Nanobody design against a bacterial nucleotidyltransferase domain-containing protein

Target sequence: MTHRAPRESDRGSGPSATVGDPLVAEAVRCLVDALRPEQIYLFGSRGRGDSREDSDYDFMVVVPDSDLPPHRRAQLAHLALRDVRLAADILVWTRQEFDRFLPVVGSLAATILREGRLLYAA

Starting nanobody, numbered sequentially like the target: QVQLVESGGGLVQPGGRLRLSCAASGFTFRLFLMQWYRQSPGTERELVAAIGFSGDGTDYGDSVKGRFTISRDNAKTTVYLEMNSLKPEDTATYYCSARGAGKLYWGRGTQVTVSS

Computed backbone of the complex, before any changes:
Amino acid sequence: MTHRAPRESDRGSGPSATVGDPLVAEAVRCLVDALRPEQIYLFGSRGRGDSREDSDYDFMVVVPDSDLPPHRRAQLAHLALRDVRLAADILVWTRQEFDRFLPVVGSLAATILREGRLLYAA
Amino acid sequence: QVQLVESGGGLVQPGGRLRLSCAASGFTFRLFLMQWYRQSPGTERELVAAIGFSGDGTDYGDSVKGRFTISRDNAKTTVYLEMNSLKPEDTATYYCSARGAGKLYWGRGTQVTVSS
Repeated sequence: MTHRAPRESDRGSGPSATVGDPLVAEAVRCLVDALRPEQIYLFGSRGRGDSREDSDYDFMVVVPDSDLPPHRRAQLAHLALRDVRLAADILVWTRQEFDRFLPVVGSLAATILREGRLLYAA
Repeated sequence: QVQLVESGGGLVQPGGRLRLSCAASGFTFRLFLMQWYRQSPGTERELVAAIGFSGDGTDYGDSVKGRFTISRDNAKTTVYLEMNSLKPEDTATYYCSARGAGKLYWGRGTQVTVSS
């Protein structure tokens, strides 16, 4: 179980290092270095700002493309965070996968855009 | 300053066609889901069409599917709605909308009237 300062429930902002949690900033750096994504979103209760102190961090990492199945991409992302003391669930989707579902009401991608927060954009 | 400016509305006969445009400025266009909504007097706004960041993903309201096509040009920061086989029921004010993470913007709308 990782310990985190409560997330600021402020309005979403662009790619900012000031999400109020240095462990999140470190996680973003590690994910960027390992996966070279176009975007990283924080979603779930932490993205909404209604998390409990013991809630996991849900990350959506959007990469340009990949020859790997989704579970292998997630494995690489978790490996990239192995030294970050943060409990995370990580999804790694390609640009095409994310964009295909983004306009579909009720999809995970649409929910992330509505309720989540953009942490990084290339 | 964020702006969404719709154009291309007008009066058209049933069965006709129109092309709406929405010119966007003041935000990073490629990071926004672009949408068209419409509203007739006495009704709530309804989703007409939506298009993802790259243009590959789209969705449409049931009443317009097969007749309307949404597209976007990220270099021109513009979203379009091609409206074919127009019906009197399509008469409404059409609004452009942009949704990013934590942001929602609306245009002022353009009137489409389908009448004999």

Nothing here was made or tested, so all structures and binding effects are predictions.

Round 1. The I51V and G102S changes were predicted to hurt binding. Binder Ile51 in CDR2 had only grazed target Pro103, and Gly102 in CDR3 had brushed target Leu113 and Gly116. The variant had no reliable pose, and such faint contacts did not explain the loss. The starting design remained the baseline.

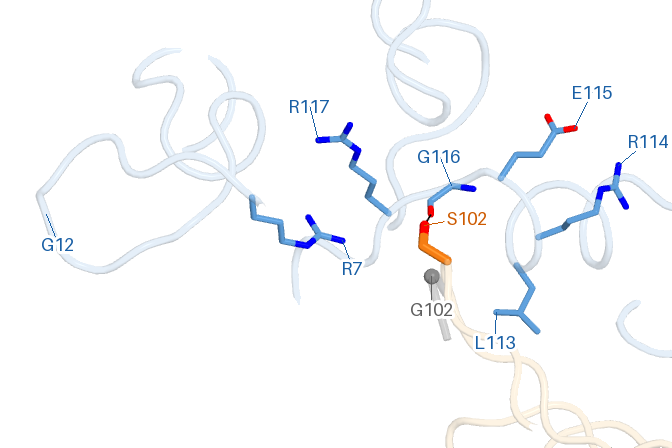
G102S near target Leu113 and Gly116, with old side chains gray, new ones orange and target residues blue. Dashes in these pictures mark polar contacts in a single prediction; a bond that most other predictions lack is treated as absent in the text.

Round 2. Against the target, L31F, D56I and G102R made for a better predicted binder. In CDR1, Phe31 kept leucine's contact with target Gln39, while in CDR2, Ile56 packed against target Gln96, which aspartate had hardly reached. Arg102 hydrogen-bonded to the backbone of target Gly47, Glu115 and Leu113 and rested against Glu115 and Gly116. These additions apparently outweighed the nearby positive charge of target Arg117 and two lost contacts: binder Arg30 with the backbone of target Ala122, and binder Ala101 with Arg117. All three swaps entered the baseline.

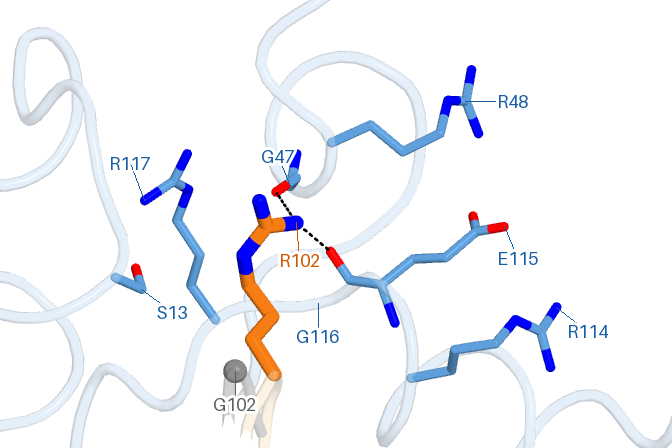
G102R with target Gly47, Glu115, Gly116 and Arg117.

Round 3. Variant F31L, F53L, I56L showed a loss in predicted affinity and was dropped. The pose shifted, and binder residue 31 moved from target Gln39 to Ala121. Phe53 in CDR2 had spanned target Arg95, Leu102 and Leu113, but leucine kept only Leu102. Leu56 still met target Gln96. New backbone hydrogen bonds from Leu53 and Leu56 to target Asp99, and the restored Arg30 bond, seemingly could not offset the reduced packing.

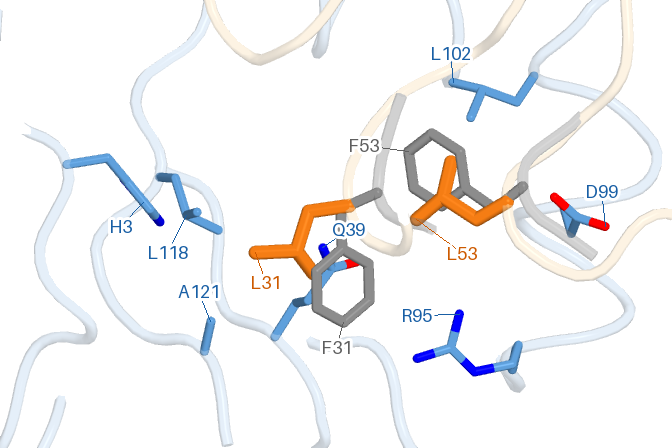
F53L and F31L with target Gln39, Arg95, Leu102 and Ala121.

Round 4. With G52E, G57K and R99G, the binder was predicted to fall far short of the baseline. No dependable pose emerged. Both CDR2 glycines had lain lightly against target Asp99 and Pro103, where long charged side chains may not fit. R99G also removed CDR3 packing against target Leu113.

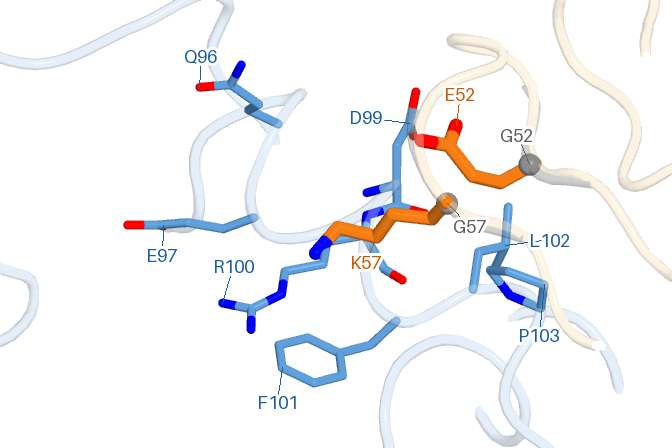
G57K and G52E, overlaid on the baseline pose, near target Asp99, Arg100 and Pro103.

Round 5. Introducing L33P, F53Y and R99N sharply decreased predicted affinity. The binding mode became uncertain. Binder Leu33 in CDR1 had covered target Leu102, Pro103 and Leu113, a nonpolar patch that Phe53 and Arg99 also touched. Proline may have distorted the binder's backbone, while the tyrosine hydroxyl and short, polar asparagine may have suited that patch poorly.

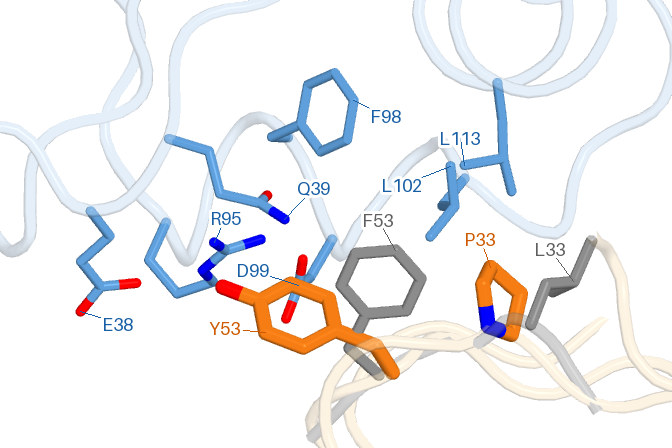
F53Y and L33P, overlaid on the baseline pose, near target Arg95, Leu102 and Leu113.

Round 6. The A50R, F53R and D59I changes were predicted to hurt binding badly. The model could not place the variant with confidence. Ala50 and Asp59 in CDR2 had both packed against target Pro103. Arginine could have crowded that contact at position 50, and at 53 it would bring positive charge toward target Arg95 and the neighboring leucines.

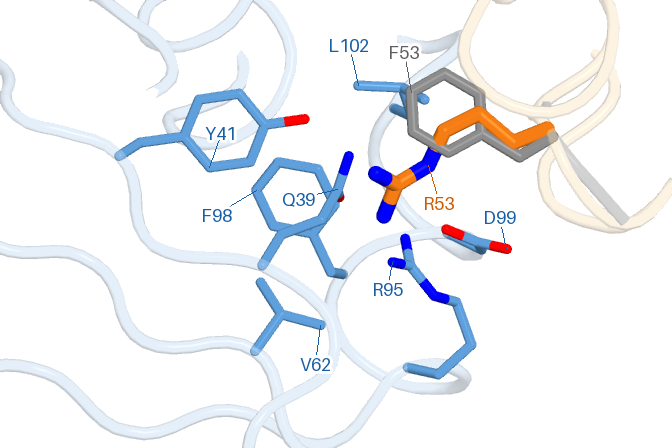
F53R, overlaid on the baseline pose, near target Arg95, Phe98 and Leu102.

Round 7. Against the target, L33I, D59E and R99K made for a much worse predicted binder. Although each swap was conservative, no trustworthy pose remained. The original residues had packed on target Leu102, Pro103 and Leu113, so exact side-chain shape may matter there, though the contacts did not identify a cause.

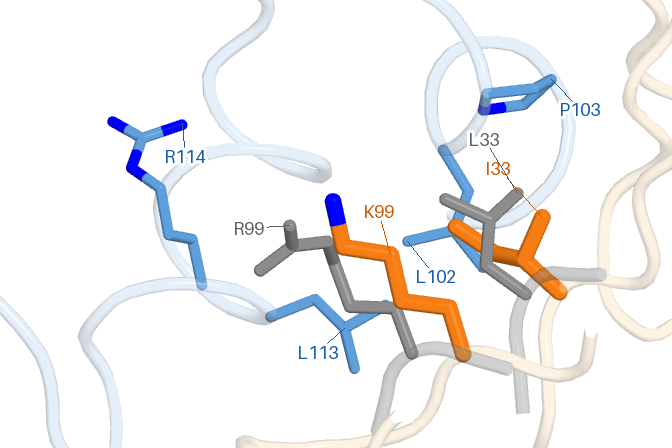
L33I and R99K with target Leu102, Pro103, Leu113 and Arg114.

Round 8. Variant L33Y, G52A showed a large gain in predicted affinity and became the baseline. Tyr33 kept target Leu102 and Leu113 but gave up Pro103. Ala52 packed against target Asp99 and Leu102, which glycine had only skimmed, suggesting that a methyl group filled a small gap. Binder Phe31 added target Glu38 and Ala121, and Arg30 regained its bond to Ala122. Meanwhile, binder Ala50 and Asp59 stopped packing on Pro103, and Phe53 left Leu113. Neither swap could be credited alone.

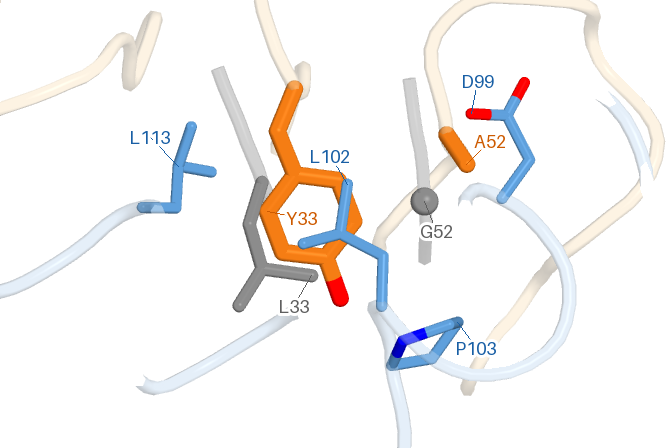
L33Y and G52A with target Asp99, Leu102, Pro103 and Leu113.

Round 9. With Y33W, S54K and G57L, the binder was predicted to underperform the baseline by a wide margin. Its placement was unresolved. Ser54 in CDR2 had packed on target Arg95 and hydrogen-bonded to Asp99 through both backbone and side chain, a short-range arrangement that lysine probably could not copy. Trp33 and Leu57 also added bulk near target Leu102 and Pro103, respectively.

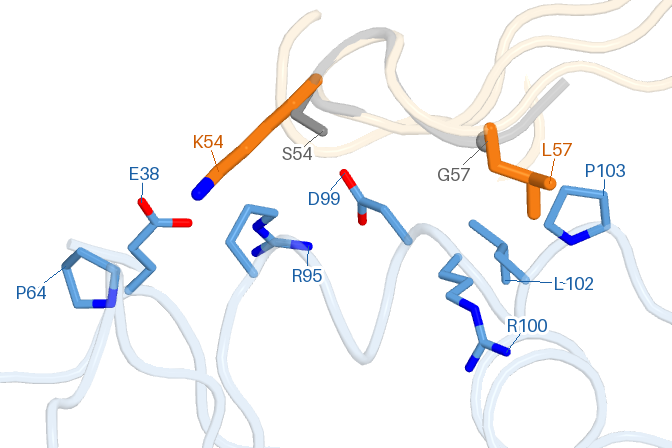
G57L and S54K, overlaid on the baseline pose, near target Arg95, Asp99 and Pro103.

Round 10. Introducing A52K and S54K greatly decreased predicted affinity. There was no convincing pose. Both binder positions had contacted target Asp99, so lysines might have offered salt bridges, but close fit apparently mattered more than complementary charge.

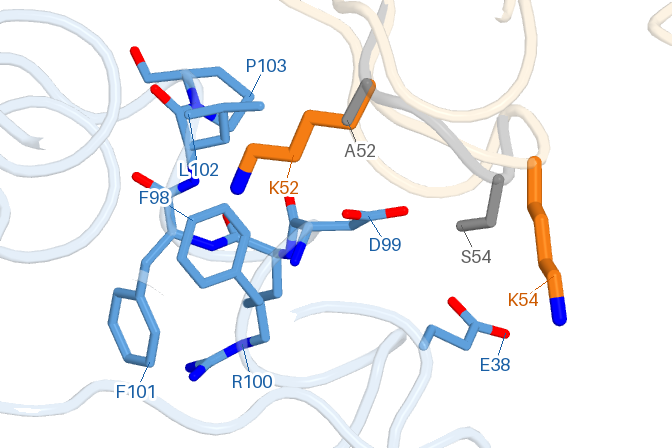
A52K and S54K, overlaid on the baseline pose, near target Asp99, Arg100 and Leu102.

Round 11. The F32Y, D59M and K103V changes were predicted to help binding, and all were carried forward. Met59 packed against target Pro103, which aspartate had by then scarcely touched, and a flexible nonpolar chain plausibly suited the proline ring. The pose shifted, and binder Phe53 gained target Phe98. Binder positions 32 in CDR1 and 103 in CDR3 made no stable target contact before or after, so any contribution from them was probably indirect.

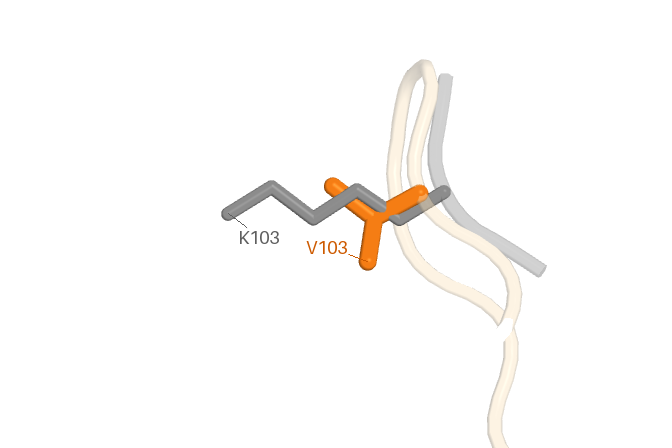
K103V, with no target residue close enough to be drawn.

Round 12. Against the target, F31H, S54D and R102K made for a far weaker predicted binder. No reliable complex was found. Histidine offered less nonpolar surface where Phe31 had met target Glu38, Gln39 and Ala121, and Asp54 would face the like charge of target Asp99. Binder Arg102 had been hydrogen-bonding to the backbone of target Gly47, Arg48 and Gly116, a network that lysine's single amino group might not sustain.

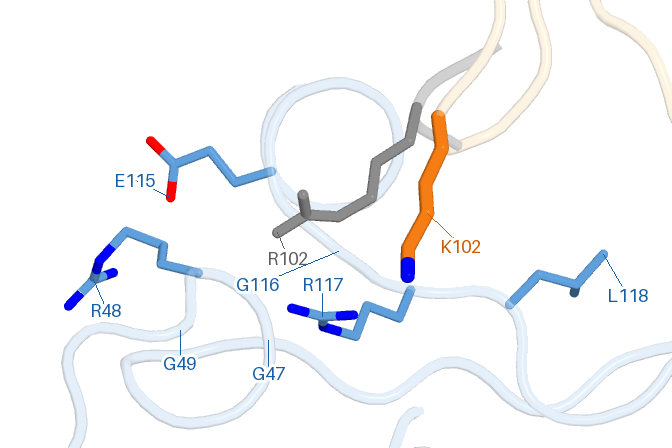
R102K, overlaid on the baseline pose, near target Gly47, Arg48, Gly116 and Arg117.

Round 13. Variant F53K, R99M, R102W showed a large loss in predicted affinity. Its pose was indeterminate. The swaps removed the binder's Phe53 ring from target Arg95, Phe98, Asp99 and Leu102, altered the packing on target Leu113, and took away Arg102's hydrogen-bonding guanidinium group. Any of these could have been responsible.

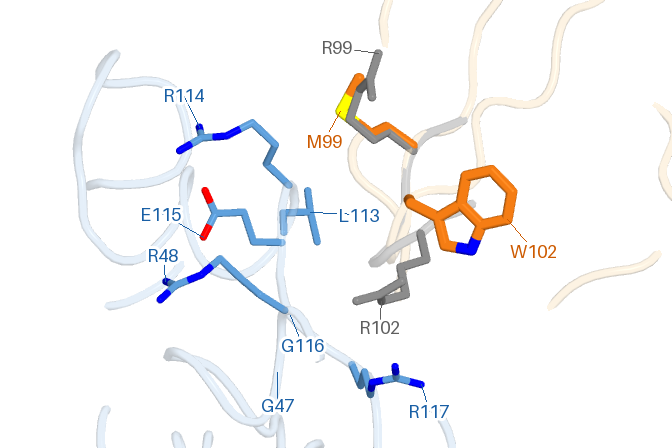
R102W and R99M, overlaid on the baseline pose, near target Gly47, Leu113 and Gly116.

Round 14. With G57S and M59D, the binder was predicted to perform far below the baseline. It no longer settled into a clear pose. M59D removed methionine's packing on target Pro103, but earlier baselines had tolerated aspartate there. That cast suspicion on the loss of binder Gly57, which had skirted target Asp99 and Pro103 and may allow a backbone turn that other residues resist.

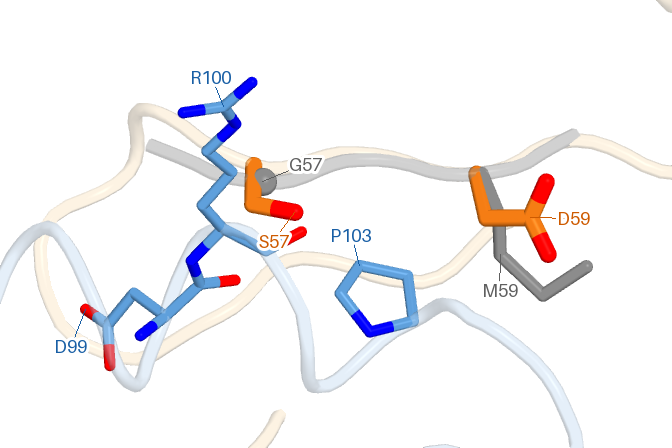
G57S and M59D, overlaid on the baseline pose, near target Asp99, Arg100 and Pro103.

Round 15. Introducing R30E, A52V and A101G steeply decreased predicted affinity. No pose was credible. Glutamate probably could not replace Arg30's hydrogen bond from CDR1 to the backbone of target Ala122, and valine may have overfilled the space beside target Asp99 and Leu102. Glycine removed the methyl group with which binder Ala101 had met target Tyr41 and Arg117.

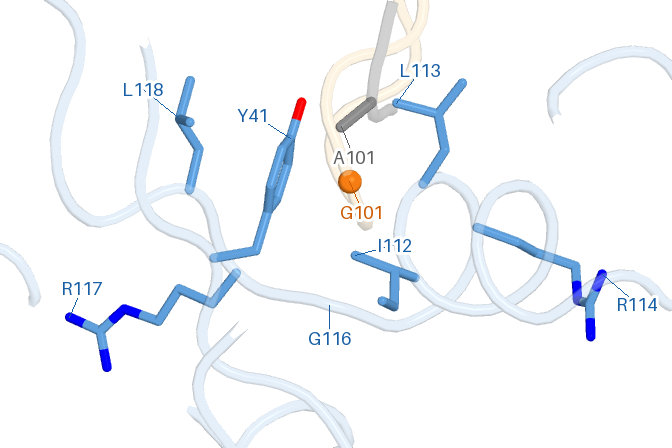
A101G with target Tyr41, Leu113 and Arg117.

Round 16. The Y33I, F53W and I56V changes were predicted to hurt binding severely. The variant could not be positioned reliably. Isoleucine removed the ring lying on target Leu102 and Leu113, tryptophan may have been too large beside target Arg95 and Phe98, and valine shortened the reach toward target Gln96.

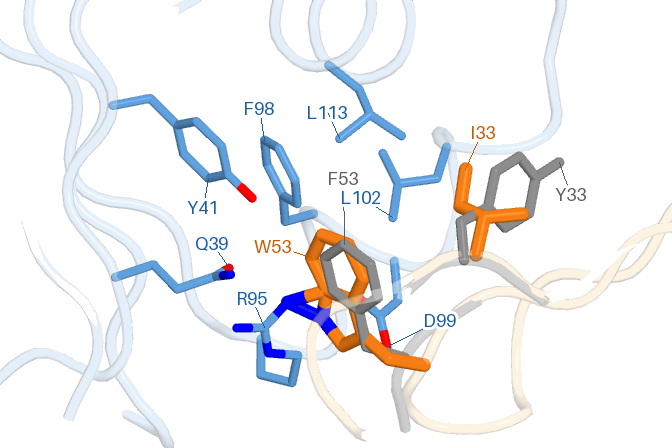
F53W and Y33I, overlaid on the baseline pose, near target Arg95, Phe98, Leu102 and Leu113.

The best design came from round 11 and carried L31F, F32Y, L33Y, G52A, D56I, D59M, G102R and K103V. It had a confidently modelled interface and was predicted to bind far better than the start.

Final sequence: QVQLVESGGGLVQPGGRLRLSCAASGFTFRFYYMQWYRQSPGTERELVAAIAFSGIGTMYGDSVKGRFTISRDNAKTTVYLEMNSLKPEDTATYYCSARGARVLYWGRGTQVTVSS

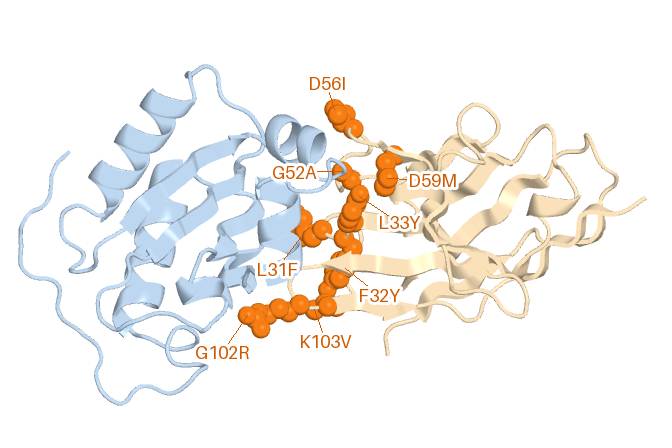
The final complex, with the target pale blue, the binder pale orange and side chains that differ from the start as orange spheres.

Because swaps always came in groups, the preferences at single positions are inferences. The predictions favor aromatic binder residues on the target's nonpolar surface: Tyr33 on Leu102 and Leu113, and Phe53 on Arg95, Phe98 and Leu102, with Phe31 reaching Glu38, Gln39 and Ala121. Around target Asp99 they favor small residues, namely Ala52, a hydrogen-bonding Ser54 and Gly57. Nonpolar Ile56, Met59 and Ala101 suit target Gln96, Pro103 and Tyr41, respectively. Binder Arg30 and Arg102 supply hydrogen bonds to the target backbone, and Arg99 packs on target Leu113.

The predictions argue against long or charged side chains at binder positions 52, 54 and 57, and against tryptophan or isoleucine at 33. Every variant that replaced Phe53, Arg99 or Arg102 was also predicted to bind worse, even when the new residue was chemically similar.